The surface that this nanobody covers is a patchwork of strands and loops, with a little helix, on a thioesterase domain-containing protein from the grass family (Poaceae). It presents exposed backbone, small hydrophobic spots and several charged side chains. None of the binders described here has been made or assayed; their structures and binding effects are all computed.

Target sequence: MAAKKPSAIDMAELDPVLHGVGFEMQEVSPSLLSGRLPVTERCCQPFKVLHGGVSALVAEGLASMGAHMASGYRRVAGVHLAINHFRSAALGDVVLARAVPVHLGRSTQVWEVKLWKMDPSEEGKKGPQISESRVTLLCNLPVPDNLHHAGDALKKYAAAPATSTPTSKL

Starting nanobody: QLQLVESGGGLVQAGGSLRLSCTASGSVVIMGWFRQGPGKEREFVASINVAVGSTYYADSVKGRFTISRDNAKNTLYLQMNSLKSEDTAVYYCAARAYRTVYTGKYHWGKGTRVTVSS

Folding the sequences together gives this model.
């Protein structure tokens, strides 16, 4: 079977809160999530720089999606976020984000999320790092009966985890 | 629809100077210059963030080229000094529009030709 090109990701369906700040997903898998955030006025504090809380929102959102996939689409809950802000991004910049697992335990996961300014010289090229974060999530929670569909959008876009032998998923 | 109109290209001797201009028809957040030499891929030259004024330069032009902007005229300039034959290219103005749907993508001008004779 020929490899299928991924369809455009509908952020409003996938994560309405990340959609609201203008975040665009790129890679979606249980071992890697990535995307980009154009820095627009709704992302900025009054001095035309990216609000540090928006960076934290991106970190929490990506880690939660990653943990959801990595747990086999069980309910997850964030319990701790630590973030260090190194540099500002300004209105008109693009921020690149990458989330990877650090620990995938039976009941607890830890994810690393890093953000960079995109280098203006080349689409997708990382420039200076603007933040790094760790997110801790509980991941053995049952799915409530009325939320069995909560993972459906994520399952649509998810790729198999990165391993030495790729495995397919739904 | 954002429009970018370049001017100022021409023929110049090596070691000489030239100033390029680009006027944008609407609000922009980033403006910059790219160039494409004969048989080469388009490459970054310089950019400026309109909101905060920070500038960025490719290593090949640092110290020789200066990017600047006249906010009142919505006009970008590239002062090119100590020109070399390898600076021969079509120079393209690029900008990111102020609208949220256009951030992250460059809009392009039609280009202005610079020829540096050896």
């Amino acid at each position: 079977m020929a490899a299928k090109k991924p369809s455009a990701i509908d952020m409003a369906e996938l994560d309405p809160v990340l959609h609201g700040v203008g975040f665009e997903m790129q890679e979606v898998s249980p071992s890697l999530l990535s995307g980009r955030l154009p820095v627009t006025e709704r992302c900025c504090q009054p001095f035309k720089v990216l609000h540090g809380g928006v960076s934290a929102l991106v970190a929490e959102g990506l880690a939660s999606m990653g943990a959801h996939m990595a747990s086999g689409y069980r309910r997850v809950a964030g319990v701790h976020l630590a973030i260090n802000h190194f540099r500002s991004a300004a209105l008109g910049d693009v921020v690149l984000a990458r989330a990877v697992p650090v620990h995938l335990g039976r009941s607890t996961q830890v994810w690393e999320v890093k953000l960079w300014k995109m280098d203006p010289s080349e689409e997708g090229k990382k420039g200076p790092q603007i933040s790094e974060s760790r997110v801790t999530l509980l991941c053995n929670l049952p799915v409530p009966d009325n939320l069995h569909h909560a993972g459906d959008a994520l399952k649509k876009y998810a790729a198999a985890p990165a391993t030495s032998t790729p495995t397919s998923k739904l | 629809q954002l429009q970018l109109v370049e001017s100022g290209g021409g023929l110049v001797q090596a070691g000489g100077s030239l100033r390029l201009s680009c006027t944008a028809s609407g609000s922009v957040v980033i403006m910059g210059w790219f160039r494409q030499g004969p048989g080469k891929e388009r490459e970054f030259v310089a950019s400026i963030n309109v909101a905060v004024g920070s500038t960025y330069y490719a290593d090949s032009v640092k110290g020789r080229f200066t990017i600047s902007r006249d906010n009142a005229k919505n006009t970008l300039y590239l002062q090119m000094n100590s020109l070399k034959s390898e600076d021969t290219a079509v120079y393209y103005c690029a900008a990111r529009a102020y609208r949220t749907v256009y951030t992250g993508k460059y809009h392009w001008g039609k280009g202005t030709r610079v020829t540096v004779s050896s």

Numbering runs sequentially along each chain, not by an antibody scheme, and residues belong to the binder unless identified as the target's. At the start, Val29 and Ile30 rest on target Gly92, Ala51 on target Leu91, and Val52 on target Ala90. Asn49 forms hydrogen bonds to the target's Leu91 backbone and Asp93. Phe44 and Tyr56 lie against target Pro120, whose backbone accepts a hydrogen bond from Tyr106. Each mutant is compared with the parent sequence, the best design up to that point.

## Mutant 1: position 101

Consider Val101 to Ile, which is predicted to improve binding. The substitution adds one carbon to a branched hydrophobic side chain in the third binding loop. Neither residue keeps a steady contact with the target, so the contacts do not explain the gain. Ile101 enters the parent sequence.

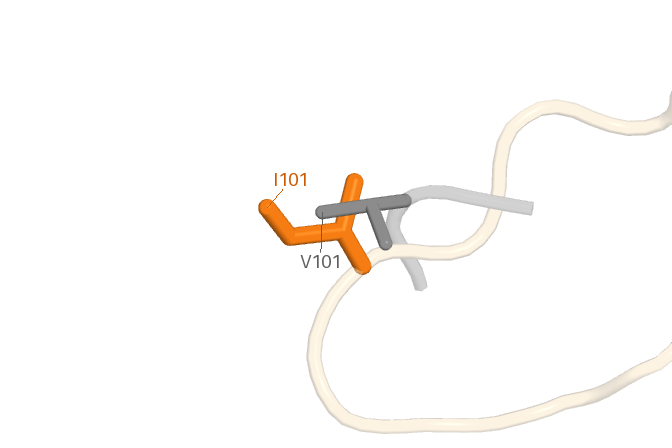
Val101 to Ile, with the old side chain gray and the new one orange; target residues, blue in close-ups, are too distant to appear. Only one of the repeated predictions is pictured each time, with dashes for its possible hydrogen bonds; the text counts only contacts that most of the models share.

## Mutant 2: positions 47, 51 and 98

The mutant combining Ser47 to Trp, Ala51 to Val and Tyr98 to Leu shows a large loss in predicted affinity. In the parent, Ser47 grazes target Pro120, Ala51 meets target Leu91, and Tyr98 covers target Thr40 and Glu41, hydrogen bonding to the latter's backbone. Leucine cannot make that bond, but the mutant has no reliable modelled placement, and the cause cannot be assigned to one substitution.

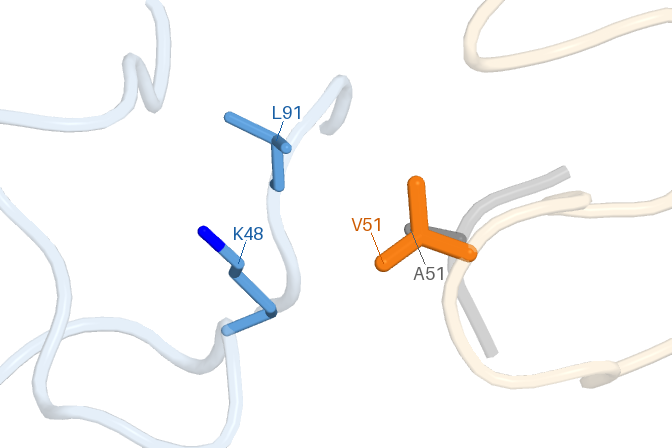
Ala51 to Val, beside target Lys48 and Leu91.

## Mutant 3: positions 97, 98 and 102

With Ala97 to Thr, Tyr98 to Leu and Tyr102 to Pro, the binder's modelled hold on the target tightens. Leu98 gives up the tyrosine's hydrogen bond and lies against target Glu41 and Leu91. Pro102 keeps target Thr40 but releases target Pro38, while position 97 makes no lasting contact either way.

The binder also shifts, parting Val29 from target Gly92 and Ala51 from target Leu91, and breaking a hydrogen bond between Tyr56 and target Lys117. Contact between the two leucines, or a loop stiffened by proline, may outweigh these losses. All three substitutions are carried forward.

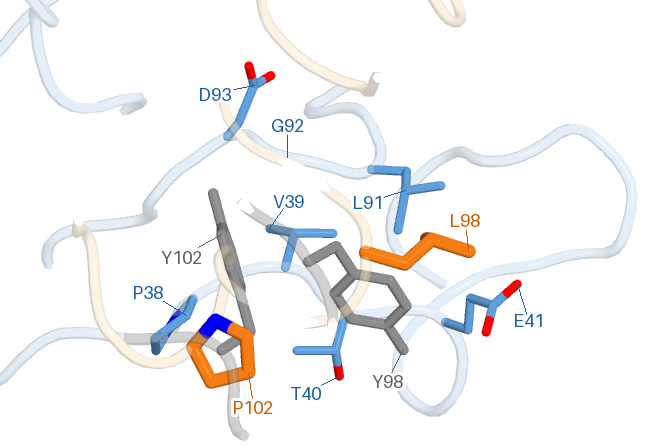
Tyr102 to Pro and Tyr98 to Leu, with target Pro38, Thr40, Glu41 and Leu91.

## Mutant 4: positions 47, 49 and 98

For Ser47 to Asp, Asn49 to Tyr and Leu98 to Ile, predicted affinity comes out far behind that of the parent sequence. No dependable complex emerges. Plausibly, tyrosine is too long to reproduce the two hydrogen bonds of Asn49, while aspartate brings a negative charge toward target Pro120 and isoleucine alters the fit against target Leu91.

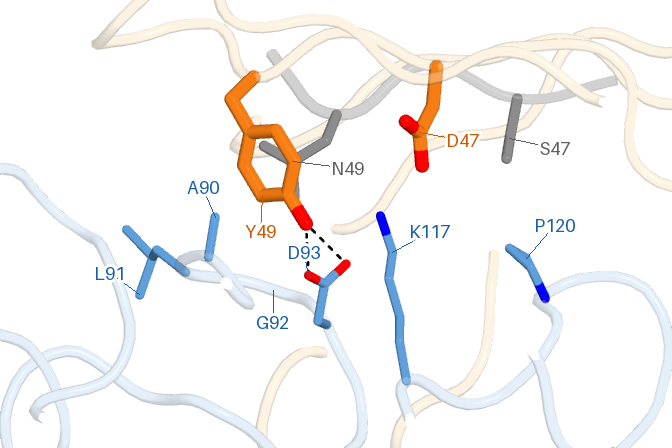
Asn49 to Tyr and Ser47 to Asp, with target Leu91, Asp93, Lys117 and Pro120.

## Mutant 5: position 30

Introducing Ile30 to Val keeps the binder's predicted affinity about the same. Both residues sit on target Gly92, where the absence of a side chain leaves the backbone open to close packing. The extra carbon of isoleucine appears dispensable, and the parent sequence stays as it is.

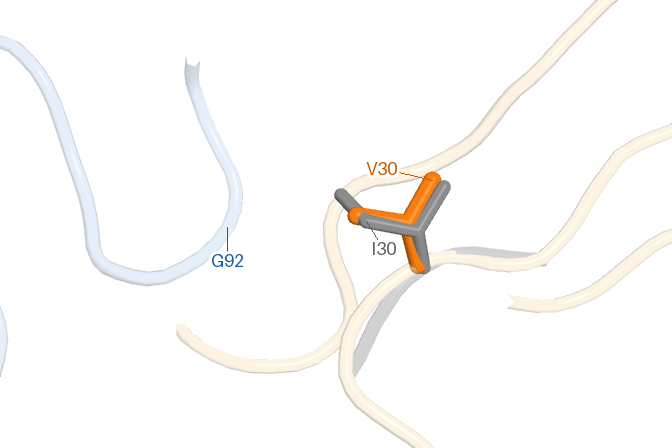
Ile30 to Val, next to target Gly92.

## Mutant 6: positions 30, 49, 56 and 101

Consider Ile30 to Leu, Asn49 to Leu, Tyr56 to Ile and Ile101 to Gln, which together are expected to worsen binding greatly. The mutant cannot be placed with confidence. Leucine lacks the hydrogen-bonding amide of Asn49, and isoleucine offers target Pro120 no aromatic face. Glutamine puts a polar group where Ile101, in the current parent, touches target Leu91 and Gly92. Any of these could contribute.

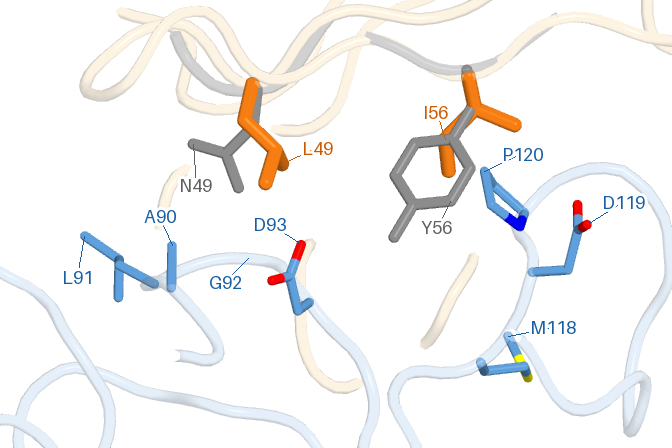
Tyr56 to Ile and Asn49 to Leu, with the mutant laid onto the parent's pose near target Leu91, Asp93 and Pro120.

## Mutant 7: position 96

The single substitution Arg96 to Ser brings a large loss in computed affinity. Arg96 only brushes target Gly92, yet the serine mutant has no convincing bound position. So slight a contact does not explain the result. The long arginine side chain may instead support the shape of the third binding loop, and it is retained.

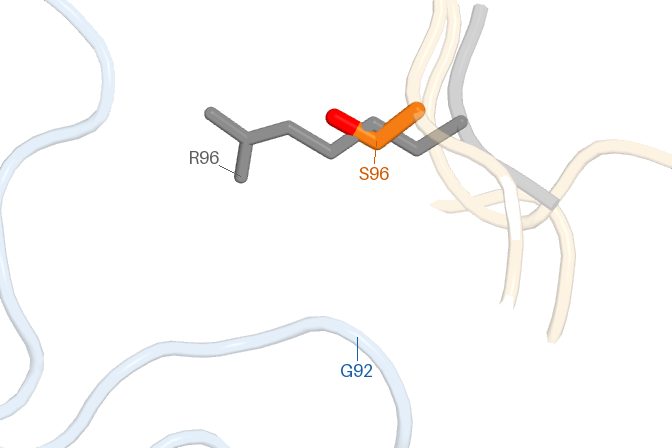
Arg96 to Ser, near target Gly92.

## Mutant 8: positions 29, 30, 52 and 102

With Val29 to Ser, Ile30 to Ala, Val52 to Trp and Pro102 to His, the predicted hold loosens sharply. In the parent these residues meet target Leu91, Gly92, Ala90 and Thr40, respectively; the mutant's placement is uncertain. Shrinking two hydrophobic side chains while enlarging two others probably spoils the match of shapes.

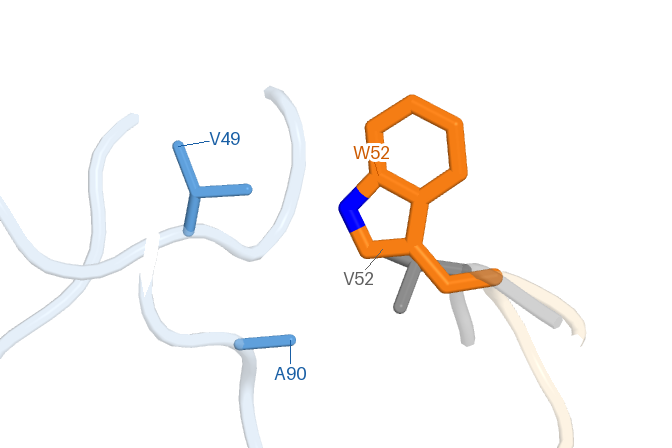
Val52 to Trp, with the mutant superimposed on the parent's pose beside target Val49 and Ala90.

## Mutant 9: position 100

The computed affinity of the Thr100 to Ser mutant comes out roughly even with that of the parent sequence. Neither residue engages the target steadily, and the exchange preserves a hydroxyl while removing only a methyl group. Thr100 stays.

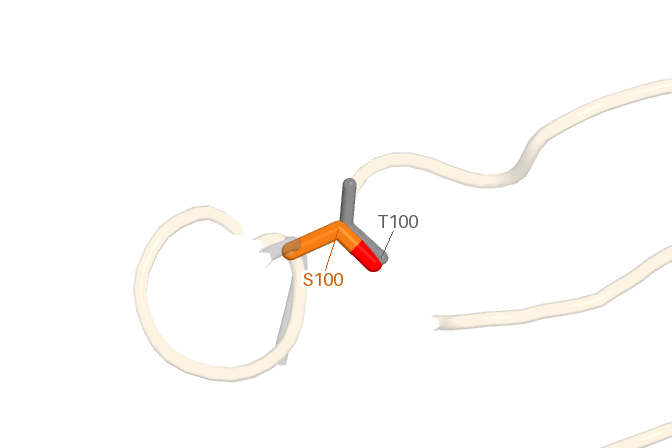
Thr100 to Ser, with no target residue near enough to be drawn.

## Mutant 10: positions 30, 55, 97 and 101

Introducing Ile30 to Val, Thr55 to Ile, Thr97 to Gly and Ile101 to Val greatly lowers predicted affinity. Position 30 stays on target Gly92, and positions 55 and 97 still lack stable contacts. Residue 101 trades target Leu91 for target Thr40, and Leu98 loses that same leucine.

Val29 and Ala51 regain their original partners, and Arg96 bonds to the backbone of target Gly92, but these additions do not compensate. A glycine-loosened loop that covers target Leu91 less well is one possible reading.

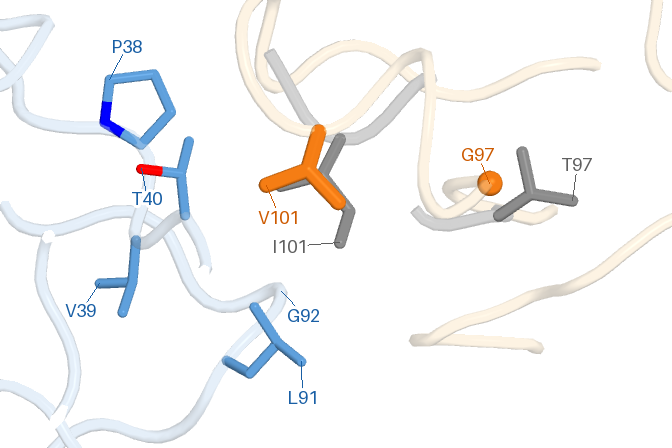
Ile101 to Val and Thr97 to Gly, with target Thr40, Leu91 and Gly92.

## Mutant 11: positions 28, 30, 47 and 51

Consider Val28 to Thr, Ile30 to Val, Ser47 to Trp and Ala51 to Val, which are predicted to improve binding. Trp47 settles against target Pro120, which serine scarcely reaches. Positions 30 and 51 keep their contacts with target Gly92 and Lys48, respectively, and position 28 has no steady partner before or after.

Aromatic faces pair well with proline rings, so tryptophan is a likely contributor, although it is not tested alone. All four substitutions join the parent sequence. It now contains every substitution of mutant 2, which suggests that their effect depends on the surrounding residues.

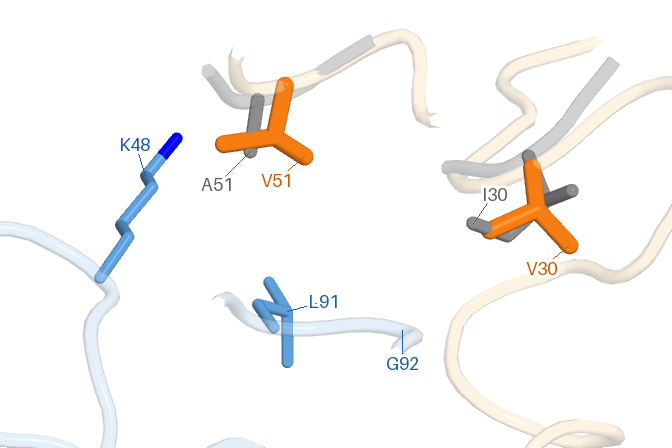
Ala51 to Val and Ile30 to Val, with target Lys48, Leu91 and Gly92.

## Mutant 12: positions 30, 47, 51 and 101

The mutant carrying Val30 to Arg, Trp47 to Ser, Val51 to Lys and Ile101 to Val shows a steep loss in modelled affinity. Arg30 leaves target Gly92 for a salt bridge with target Asp93, and residue 51 moves from target Lys48 to target Leu91, perhaps avoiding a like charge. In the shifted complex, Arg96 forms another salt bridge with target Glu123, while Val29 loses target Leu91 and Tyr56 loses target Asp119. Exposed ion pairs compete with water and may be poor replacements for fitted nonpolar contacts.

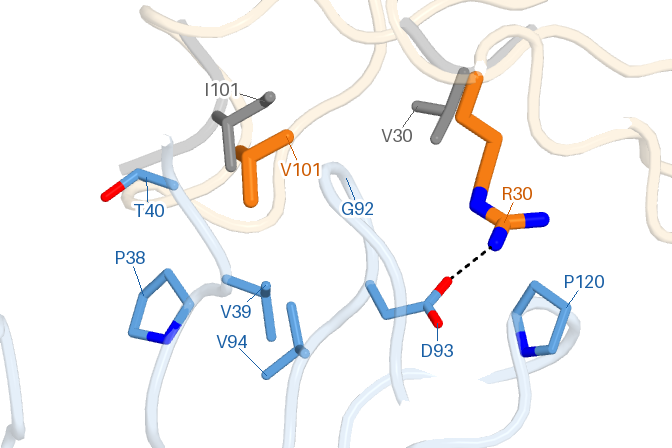
Ile101 to Val and Val30 to Arg, with target Pro38, Gly92, Asp93 and Pro120.

## Mutant 13: positions 29, 98 and 101

With Val29 to Ile, Leu98 to Asp and Ile101 to Val, the computed hold becomes much looser. Asp98 keeps neither of the leucine's contacts with target Glu41 and Leu91, and a carboxylate is probably ill suited to both an acidic and a hydrophobic neighbour. Residue 29 also slides from target Leu91 to target Gly92, which residue 101 leaves for target Thr40.

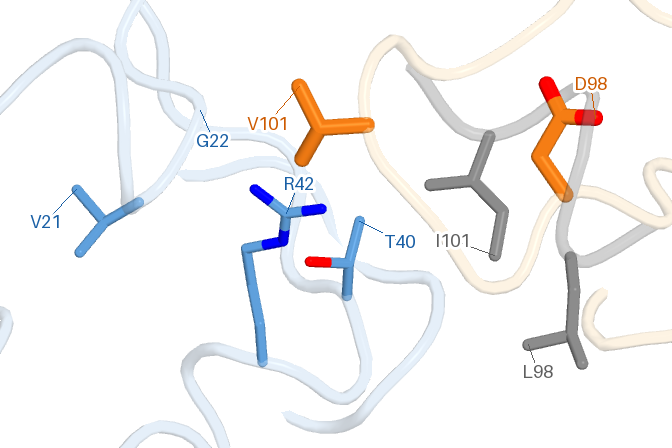
Ile101 to Val and Leu98 to Asp, with the parent laid onto the mutant's pose near target Val21, Gly22, Thr40 and Arg42.

## Mutant 14: positions 47, 49, 56 and 101

For Trp47 to Tyr, Asn49 to Tyr, Tyr56 to Leu and Ile101 to Leu, expected affinity falls far behind that of the parent sequence. Positions 47 and 56 still meet target Pro120. Tyr49 keeps a hydrogen bond to target Asp93 but loses the one to the backbone of target Leu91. The binder shifts, and Leu101 gains target Pro38 and Val94, while Leu98 loses target Leu91 and Pro102 loses target Thr40. The new contacts seem not to repay those displaced.

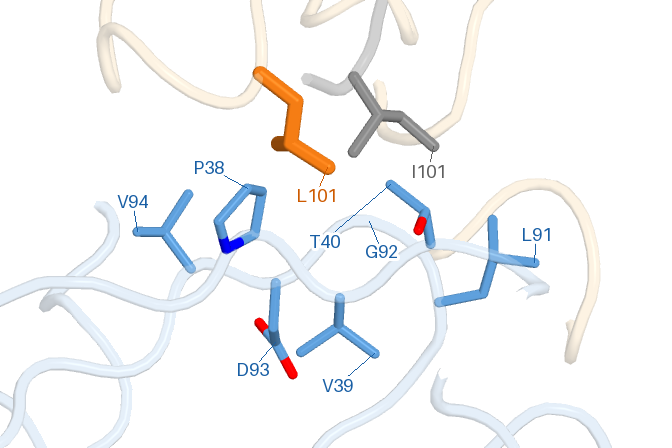
Ile101 to Leu, with target Pro38, Thr40, Gly92 and Val94.

## Mutant 15: positions 30, 49, 52 and 98

Introducing Val30 to Thr, Asn49 to Ser, Val52 to Ile and Leu98 to Pro lowers predicted affinity severely. With no trustworthy complex, only the parent's contacts offer clues. Serine may be too short to bridge target Leu91 and Asp93, and proline may bend the loop while withdrawing the leucine's hydrophobic surface.

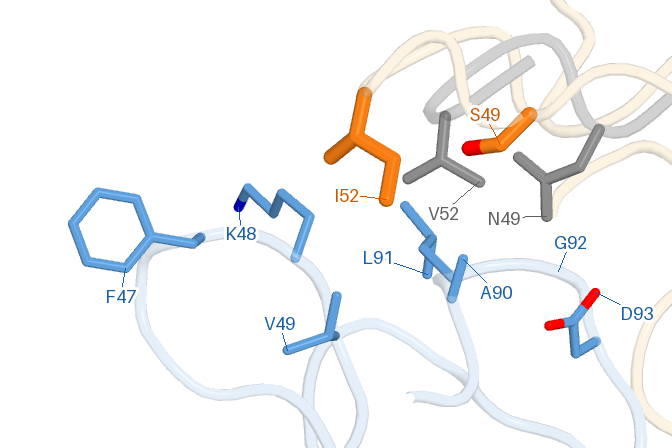
Asn49 to Ser and Val52 to Ile, with target Lys48, Ala90, Leu91 and Asp93.

## Mutant 16: positions 30, 47 and 102

Consider Val30 to Ser, Trp47 to Ile and Pro102 to Phe, which are predicted to make binding much worse. The bound arrangement is unresolved. The substitutions remove nonpolar cover from target Gly92, an aromatic ring from target Pro120 and a backbone constraint beside target Thr40, and their shares in the loss cannot be separated.

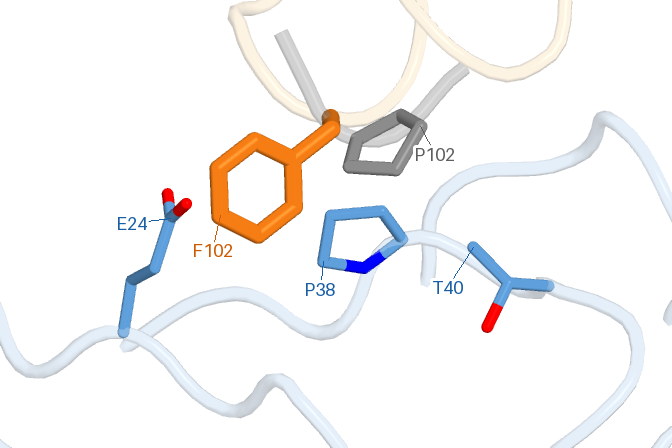
Pro102 to Phe, with target Glu24, Pro38 and Thr40.

## Mutant 17: positions 30, 101 and 102

The mutant with Val30 to Thr, Ile101 to Trp and Pro102 to Gly registers a large loss in computed affinity. Thr30 remains on target Gly92. Trp101 spreads beyond that glycine onto target Pro38, Thr40 and Asp93, whereas Gly102 gives up target Thr40 and only skims target Glu24 and Pro38. The broader footprint may be offset by a more flexible loop or by the cost of burying the threonine hydroxyl.

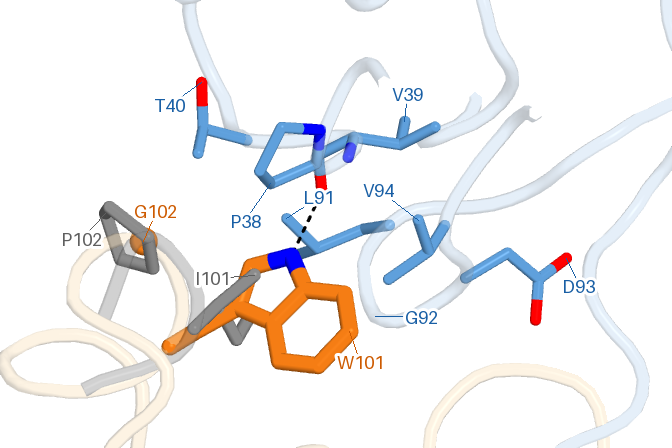
Ile101 to Trp and Pro102 to Gly, with target Pro38, Thr40, Gly92 and Asp93.

## The resulting binder

The best design is mutant 11, whose modelled interface is confident and whose predicted binding is far better than that of the starting nanobody. It carries Val28 to Thr, Ile30 to Val, Ser47 to Trp, Ala51 to Val, Ala97 to Thr, Tyr98 to Leu, Val101 to Ile and Tyr102 to Pro.

Final sequence: QLQLVESGGGLVQAGGSLRLSCTASGSTVVMGWFRQGPGKEREFVAWINVVVGSTYYADSVKGRFTISRDNAKNTLYLQMNSLKSEDTAVYYCAARTLRTIPTGKYHWGKGTRVTVSS

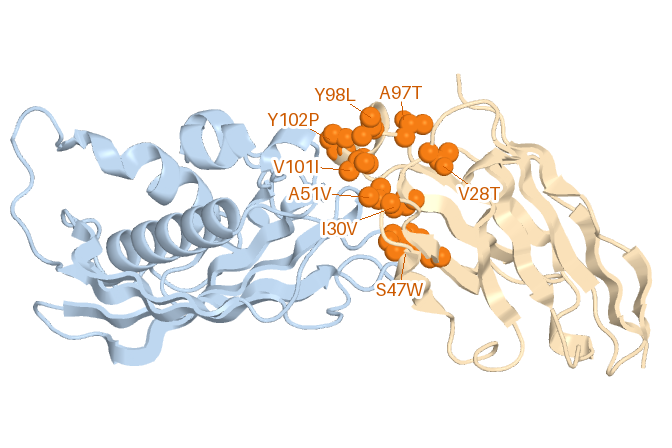
The whole final complex, with the target pale blue, the binder pale orange and side chains that differ from the start as orange spheres.

## What this surface asks of a binder

The predictions favor compact hydrophobic side chains around the target's Ala90, Leu91 and Gly92: Val52 on the alanine, Val29 and Leu98 on the leucine, and Ile101 with valine or isoleucine at position 30 on the glycine. Asn49 supplies the polar anchor to the target's Leu91 backbone and Asp93. Every mutant replacing it fares far worse, though always with other substitutions present. Around this centre, the favored design sets the aromatic rings of Phe44, Trp47 and Tyr56 against target Pro120, Val51 against target Lys48, and Pro102 against target Thr40.

Single substitutions support arginine over serine at position 96 and isoleucine over valine at 101, and show that serine is tolerated at 100. The combined substitutions argue, less directly, against placing charged or polar groups at the hydrophobic contacts, removing the aromatic rings, or adding glycine to the third binding loop. Extra salt bridges and bulkier side chains bring no predicted benefit in the mutants where the established packing is lost.